Shaping a Minibinder Against a Rhodococcus Oxidoreductase

The starting design was a 65-residue minibinder that laid its fifth β-strand alongside a strand of an oxidoreductase from Rhodococcus jostii RHA1. All structures and binding outcomes described here were computed, and none was measured.

Target sequence: MRLRVTQLRLEADAVISVELRSPTGDRLPDWSAGAHIPVTLPSGTVRQYSLCGSPGDPHSYTIAVLKVDDGRGGSREVHDRIRLGDVLEVGEPRNDFALVDAPRYLLLAGGIGITPILAMVEELRSRPQPPAVTLLYGGRSRTAMAFTDRLAGLDAVALHPQDEVGLPDLEGAFAESPAGTAVYCCGPPAMLSAVREIAARYPDLPLHIEQFTAATPAATAAAEDGAFEVELARTGVTVTVPADQSVLDAVLAVAPDTPFSCTSGFCGTCETKVLSGRVDHRDDLLSDDERRANASMMICVSRAERGAKLTLDL

Starting binder: NDKLEVETEVEKKADNYYQITVTAYYRGYRLEGVGYRGEDFVIIITVVLKDDKLTLTLEEKPLNN

Co-folded model of the target and the binder:
Amino acid sequence: MRLRVTQLRLEADAVISVELRSPTGDRLPDWSAGAHIPVTLPSGTVRQYSLCGSPGDPHSYTIAVLKVDDGRGGSREVHDRIRLGDVLEVGEPRNDFALVDAPRYLLLAGGIGITPILAMVEELRSRPQPPAVTLLYGGRSRTAMAFTDRLAGLDAVALHPQDEVGLPDLEGAFAESPAGTAVYCCGPPAMLSAVREIAARYPDLPLHIEQFTAATPAATAAAEDGAFEVELARTGVTVTVPADQSVLDAVLAVAPDTPFSCTSGFCGTCETKVLSGRVDHRDDLLSDDERRANASMMICVSRAERGAKLTLDL
Amino acid sequence: NDKLEVETEVEKKADNYYQITVTAYYRGYRLEGVGYRGEDFVIIITVVLKDDKLTLTLEEKPLNN
């Protein structure tokens, strides 16, 4: 669908929000808190963004983008090239981080991880009988924390600008939560790792996690990575993927329109059909059965098995 | 054939709170790709600076006689 940029707002240091509406005032596809949308950027690159507006607003989508100096370009492109009044190609919402029904909620946000969490706060507060909600929201500094104005005056919201008050007491929040409290966490890998470790000690508190970055590759035998060949069946070329480069990076050199977003193996935007060859799956999205089927791979993180050549549908 | 009339309004609403409203009147013109016809319309751009946060908003609607 084609949506117009109707608002741009500086939410925090290096963070902008983008509001999208139908140019003809049409109702947009419904979504629920935790959903994300694919956005085609001016370059033709596709990125996934969590919806952080109100789920009860049928006429707008809002996304937020942290500018990152990692050289991949998508976040810089949003900051530098998206303009008020632009029309963007936007896909339908998909929700891989949905709210379940629960008597209480513990919401844990770190940095830009606030984006799906903010939508959850809005949805839960809008219910006729709002459940009890506790939010711990950490960030590097107060000026780097987006959407604090939308959280102002809310009970049971704790802001933790690390340079002022240090890190949030995550274990204490779990310990104080009654059994059956649903826990939702989105944030940096270090936060997610800490939360997973704590949650293992509280099995009566169901944990739901979304990550924008893959787990630390220390669990992957990266020191034994080798170069391998990839045949791009539609493009009609074979590329060499060096040991220090992803399949995605090598493919972008010859097929620059190849879709990607997170580059960390959890959003699915870079999913590519495998026509032949054994894959060393390093994603956080596919099931064990899907990995065994070997029909697709996340080319941003996954590689060929040692000694294998891949053929991809590209 | 196209007539573009622009009005700009600047307001200091409070300390650290400024608003600029730019109203552009389009008569006998329609932007391609957005489904409008050759009817008159108005574009309103609002620029708000409040507590060091910049917000840019666009609204487009038909002109009423």

Binder L54, L56 and L58 made backbone hydrogen bonds with target L10, L8 and T6, respectively. The side chains of binder L56 and L58 rested against target L84, and binder E60 formed a salt bridge with target R4.

The first step combined V34→M, Y36→L and T55→Y. Binder V34 had grazed target R4 and P23, Y36 had no lasting contact, and T55 lay against target Q7 and R9, hydrogen bonding to the latter. Predicted binding was much weaker, with no reliable placement on the target. Tyrosine may have fitted poorly in the threonine's place, but the three effects could not be separated.

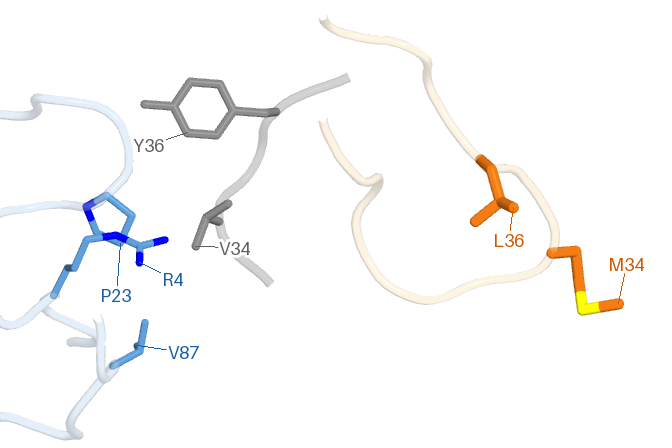
Binder Y36→L and V34→M are shown near target R4, P23 and V87, with old side chains gray, new ones orange and target residues blue. These views use one predicted model apiece and draw its polar contacts as dashes; only those that persist from model to model count as bonds in the text.

Step two made L31→F at a position with no consistent target contact. The substitution was predicted to be tolerated but brought no clear gain, and leucine stayed. The phenylalanine likewise found no partner.

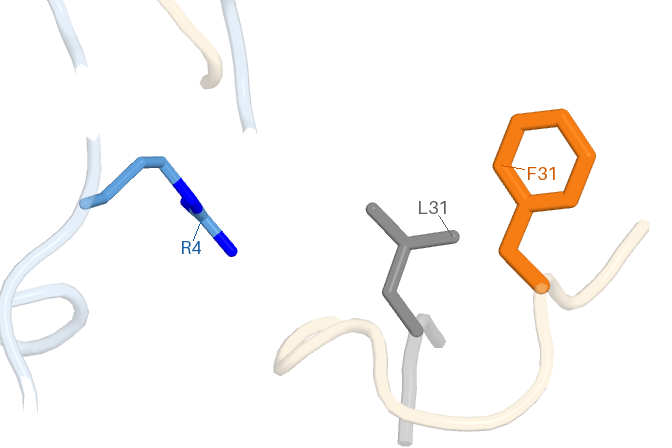
Binder L31→F is shown with target R4.

Step three, Y36→Q, replaced another residue outside the contact surface. Predicted binding was essentially unchanged, and the substitution was dropped. Glutamine stayed clear of the target, while binder E32 gained a backbone hydrogen bond to target R4 and binder E60 lost its salt bridge there, perhaps an even trade.

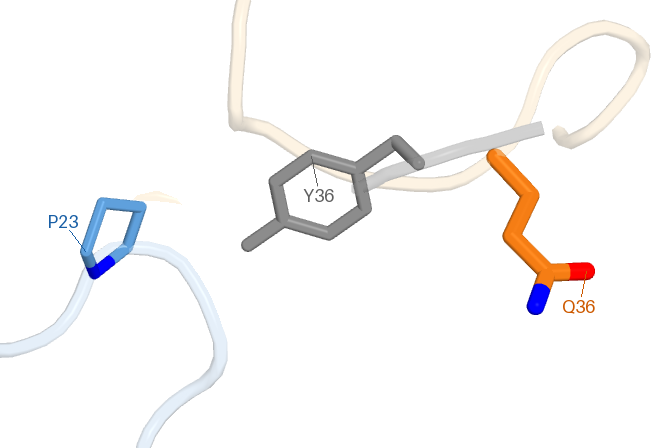
Binder Y36→Q is shown with target P23.

Step four introduced T55→I, L56→F and L58→F, replacing the threonine that bonded to target R9 and both leucines on target L84. The variant greatly underperformed the running best in silico and had no dependable binding position. Isoleucine lacks threonine's hydroxyl, and two rings may have crowded the space around target L84.

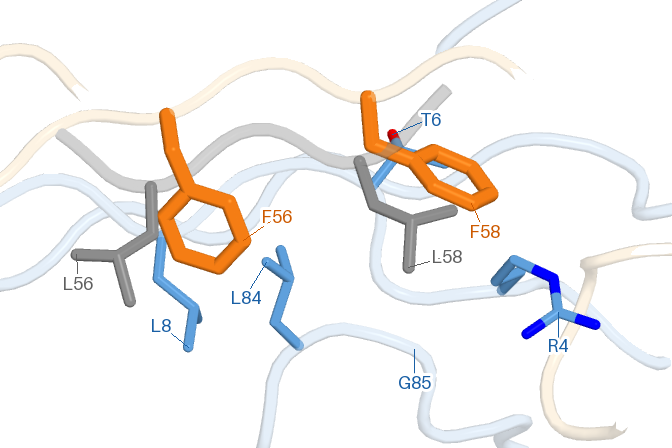
Binder L56→F and L58→F appear beside target T6, L8 and L84.

In step five, K53→H, L56→Y and L58→T changed the same leucines and a lysine that hydrogen bonded to the backbone of target E11. The modelled interface deteriorated sharply, leaving no convincing arrangement. Polar groups may have suited target L84 poorly, though the lost lysine could also have mattered.

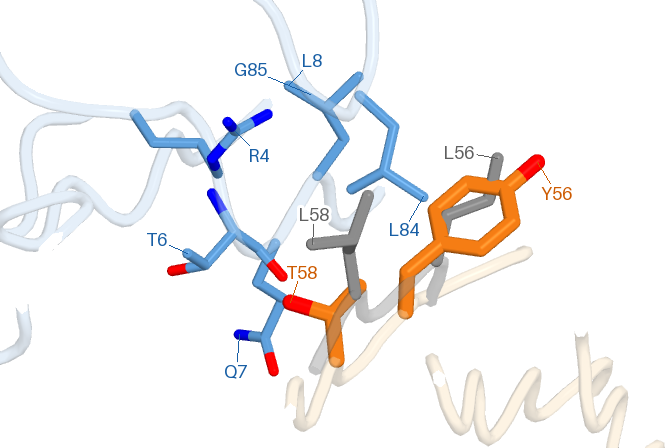
Binder L56→Y and L58→T appear beside target T6, Q7, L8 and L84.

Step six made L58→K alone, at the leucine that paired with target T6 and leaned on target L84. This was predicted to be severely damaging, and the binder could not be placed with confidence. Lysine can make the same backbone bonds, so the likely cause was a charged side chain at a hydrophobic contact.

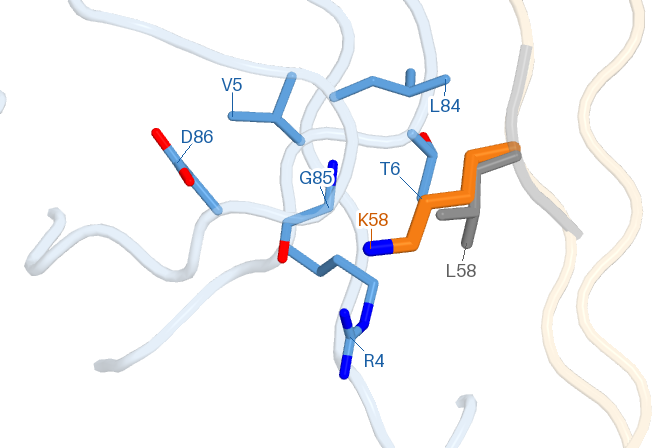
Binder L58→K is shown among target R4, T6, L84 and G85.

Step seven, T8→V, altered the binder's first strand, away from the target. Predicted binding held level, and threonine was retained. Valine has a similar shape and also made no contact.

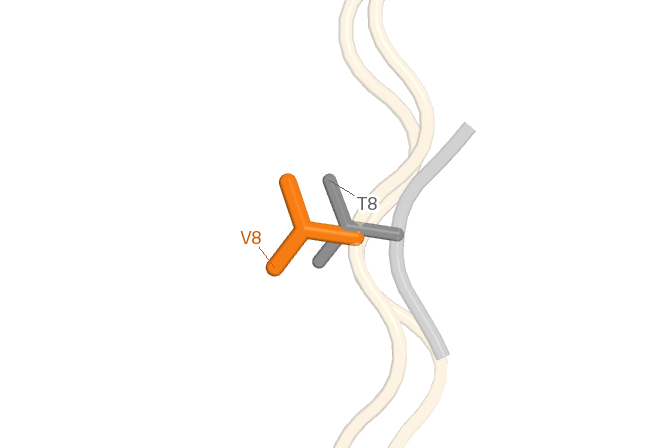
Binder T8→V is shown with no target residue near enough to draw.

Step eight applied T57→Q to a threonine hydrogen bonded to target Q7. The variant was predicted to bind far worse, with no trustworthy orientation. Glutamine can also hydrogen bond, but the short, β-branched threonine may have supported the pairing strand better.

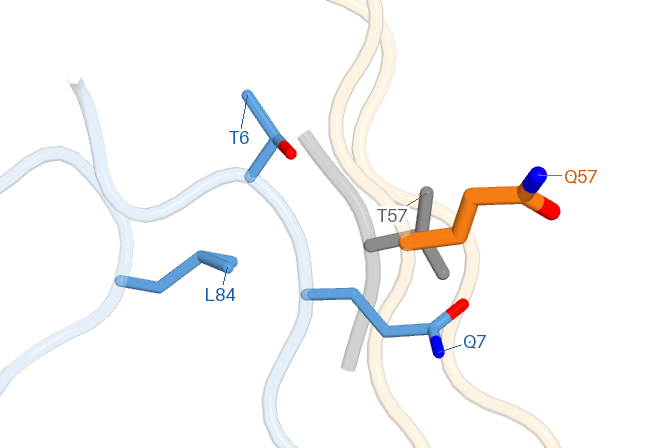
Binder T57→Q appears with target T6, Q7 and L84.

Step nine joined V34→F, L58→V and E60→W. The valine had brushed target R4 and P23, the leucine met target L84, and the glutamate paired with target R4. Predicted binding was weaker, and the placement uncertain. Tryptophan cannot form the salt bridge and valine has less reach than leucine, so either could have contributed.

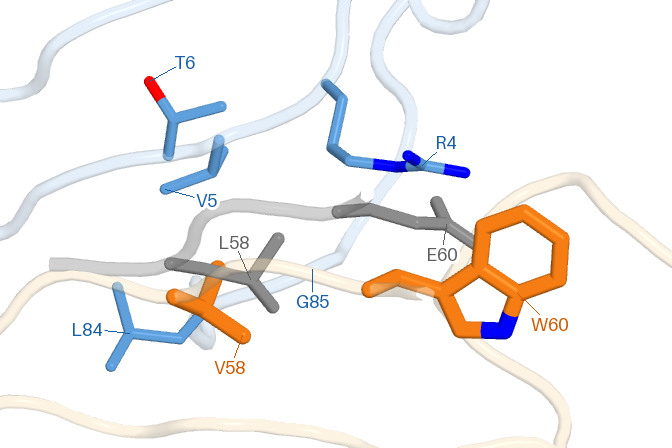
Binder L58→V and E60→W are shown near target R4, T6 and L84.

Step ten, K53→Q, changed only the lysine that reached the backbone of target E11. It underperformed in silico and yielded no well-defined complex. With target E11 and D149 nearby, the positive charge was probably useful.

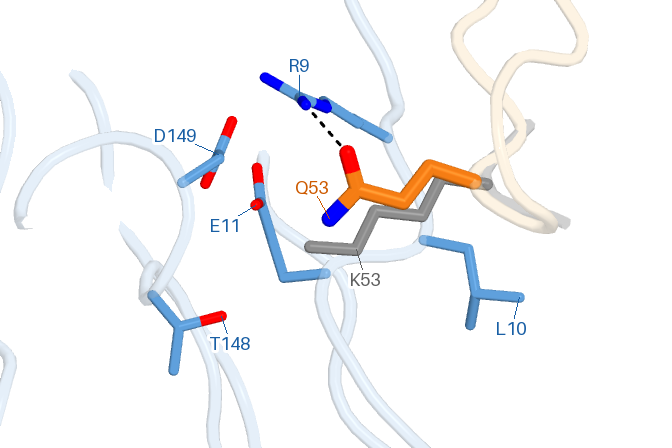
Binder K53→Q appears with target R9, E11 and D149.

Step eleven brought together L31→Q, I45→W and L58→V. Binder L31 had no regular partner, while I45 lightly touched target L84 and L58 sat against it. The modelled interface deteriorated badly, and no clear docking emerged. Enlarging one neighbour of target L84 while shortening another may have spoiled the fit.

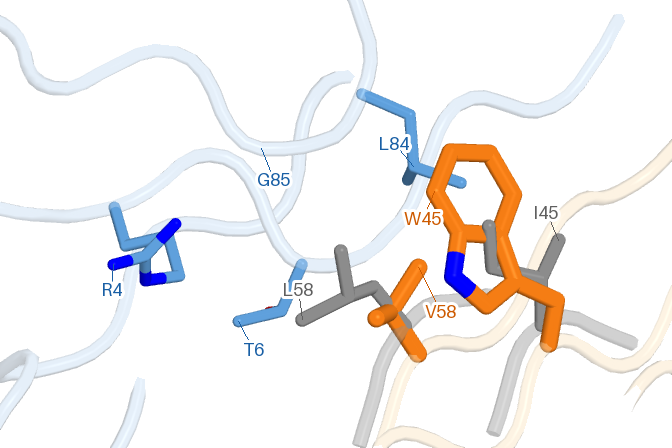
Binder L58→V and I45→W are shown near target T6, L84 and G85.

Step twelve made I43→Q in the binder's fourth strand, where isoleucine had no stable contact. The variant outperformed the starting design in silico and became the running best. Glutamine just reached target R4. An amide may be a better neighbour for arginine, but so faint a contact does not fully explain the gain.

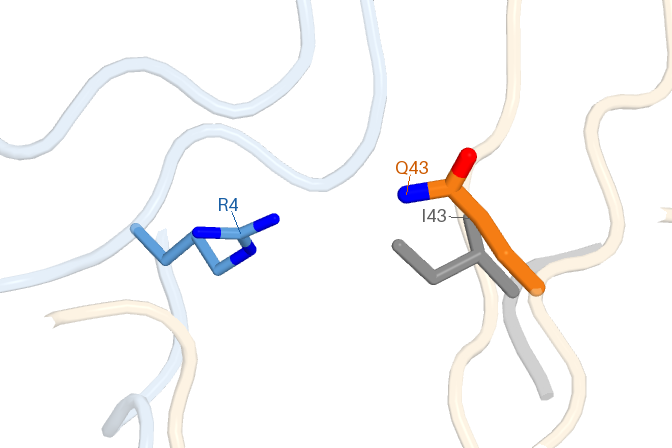
Binder I43→Q is shown with target R4.

With Q43 carried forward, step thirteen added T55→E, L56→T and L58→H. The threonine had lain against target Q7 and R9, and the leucines against target L84. Predicted binding was far weaker, without a credible placement. Stripping the hydrophobic cover from target L84 was a plausible cause.

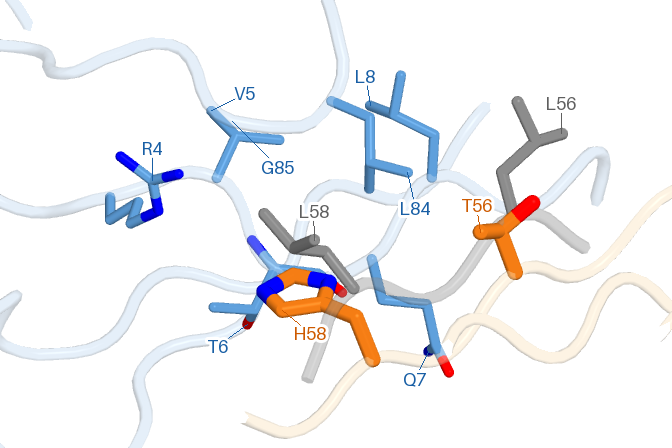
Binder L58→H and L56→T appear beside target T6, L8 and L84.

Step fourteen, I44→V, trimmed a residue that did not engage the target. It was predicted to be neutral and was not kept. Valine also remained out of contact.

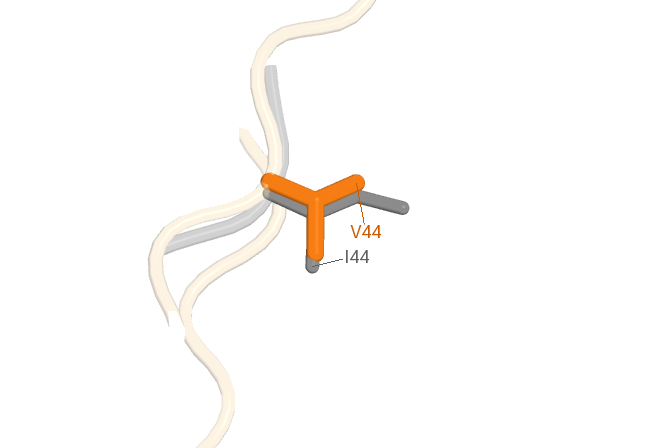
Binder I44→V is shown with no target residue within drawing range.

Step fifteen combined I20→Y, R37→Y and Q43→N. Of the old residues, only Q43 touched the target, lightly at R4. The variant was predicted to bind worse than the running best. None of the new residues held a contact. Asparagine may have been too short to reach target R4, although the tyrosines could have shared the blame.

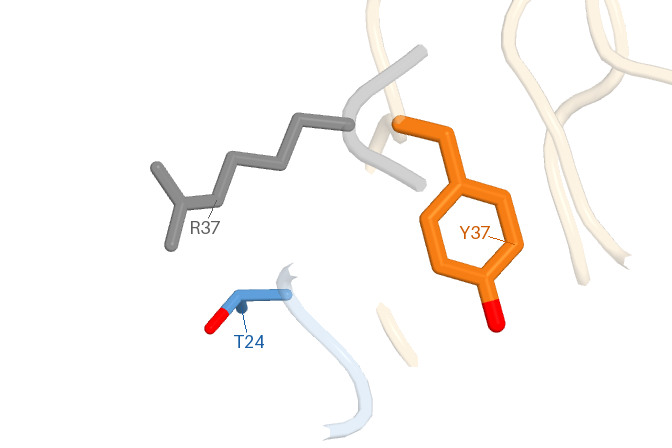
Binder R37→Y is shown with target T24.

Step sixteen combined L31→F, R37→Y and V48→D, all at positions without lasting target contacts. The modelled interface improved greatly, and this became the running best. Binder F31 now nestled against target L8, R9, L10 and I16, while binder Y37 and D48 made no contact. Binder Y26 and Y29 closed onto target L10, and binder R27 formed a salt bridge with target D13. In exchange, binder L56 lost its packing with target L84, and binder T57 its bond to target Q7.

An aromatic cluster covering a largely hydrophobic patch probably explained the gain. Yet L31→F alone had changed little in step two, so the ring apparently needed help from one or more of binder Q43, Y37 and D48, in a way the contacts did not reveal.

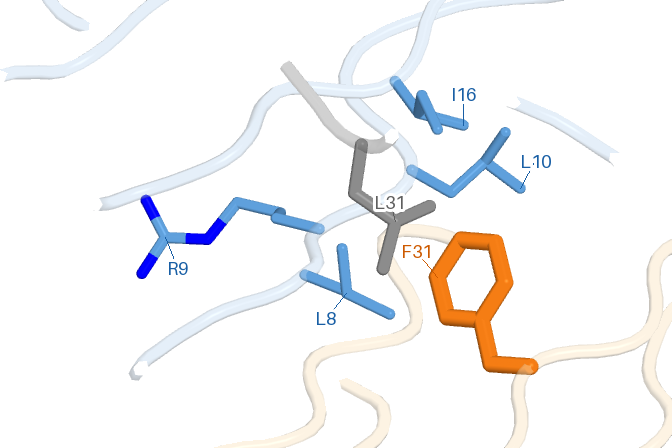
Binder L31→F is shown with target L8, R9, L10 and I16.

Step seventeen made R27→E, Q43→L and K53→R in that design. Binder R27 and K53 had formed salt bridges with target D13 and D149, respectively, and binder Q43 had skimmed target R4. The combination was predicted to be highly damaging. Binder R53 kept the bridge to target D149 and packed against it, but binder E27 and L43 held no contacts. Binder L58 gained packing with target R4 and T6, while binder E60 lost its salt bridge. Placing a negative charge near target D13 was a likely contributor, though it was not tested alone.

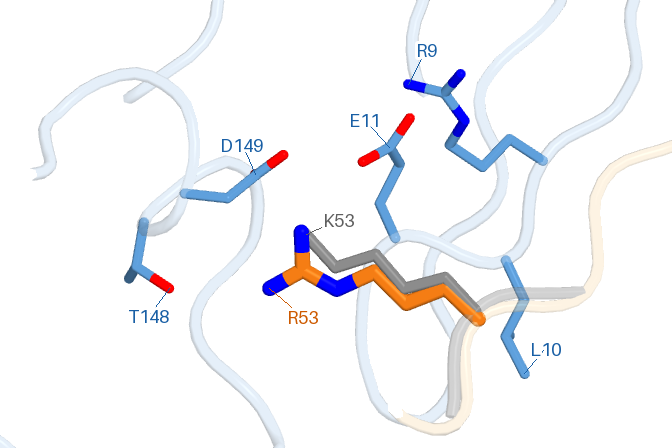
Binder K53→R appears with target E11, T148 and D149.

The best design overall came from step sixteen and carried L31→F, R37→Y, I43→Q and V48→D. It was predicted to bind far better than the start, through a confidently modelled interface.

Final binder: NDKLEVETEVEKKADNYYQITVTAYYRGYRFEGVGYYGEDFVQIITVDLKDDKLTLTLEEKPLNN

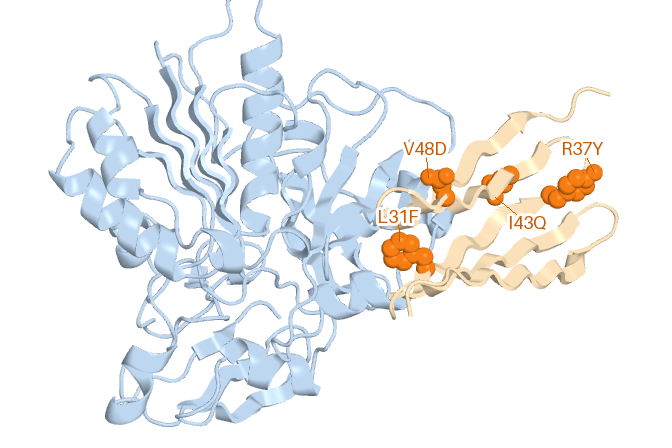
The whole final complex is shown with the target pale blue, the binder pale orange and side chains that differ from the start as orange spheres.

For this target, the predictions favored a binder strand whose positions 54, 56 and 58 paired with the backbone of target L10, L8 and T6. They favored keeping leucine at binder 56 and 58 and threonine at 55 and 57, although only 57 and 58 were tested singly. Target L84 was a second anchor, covered by binder I45 and L58 and bonded through its backbone to binder E32 and V34, both of which also lay against target R83. The best model added aromatic residues at binder 26, 29 and 31 around target L10, and kept glutamine at binder 43.

Around this core, the predictions favored complementary charges: binder R27 and K53 opposite target D13 and D149, and binder E32 and E60 opposite target R83 and R4. They disfavored lysine at binder 58 and glutamine at 53 or 57, along with combinations that put bulky or polar residues at 56 and 58 or reversed the charge at 27.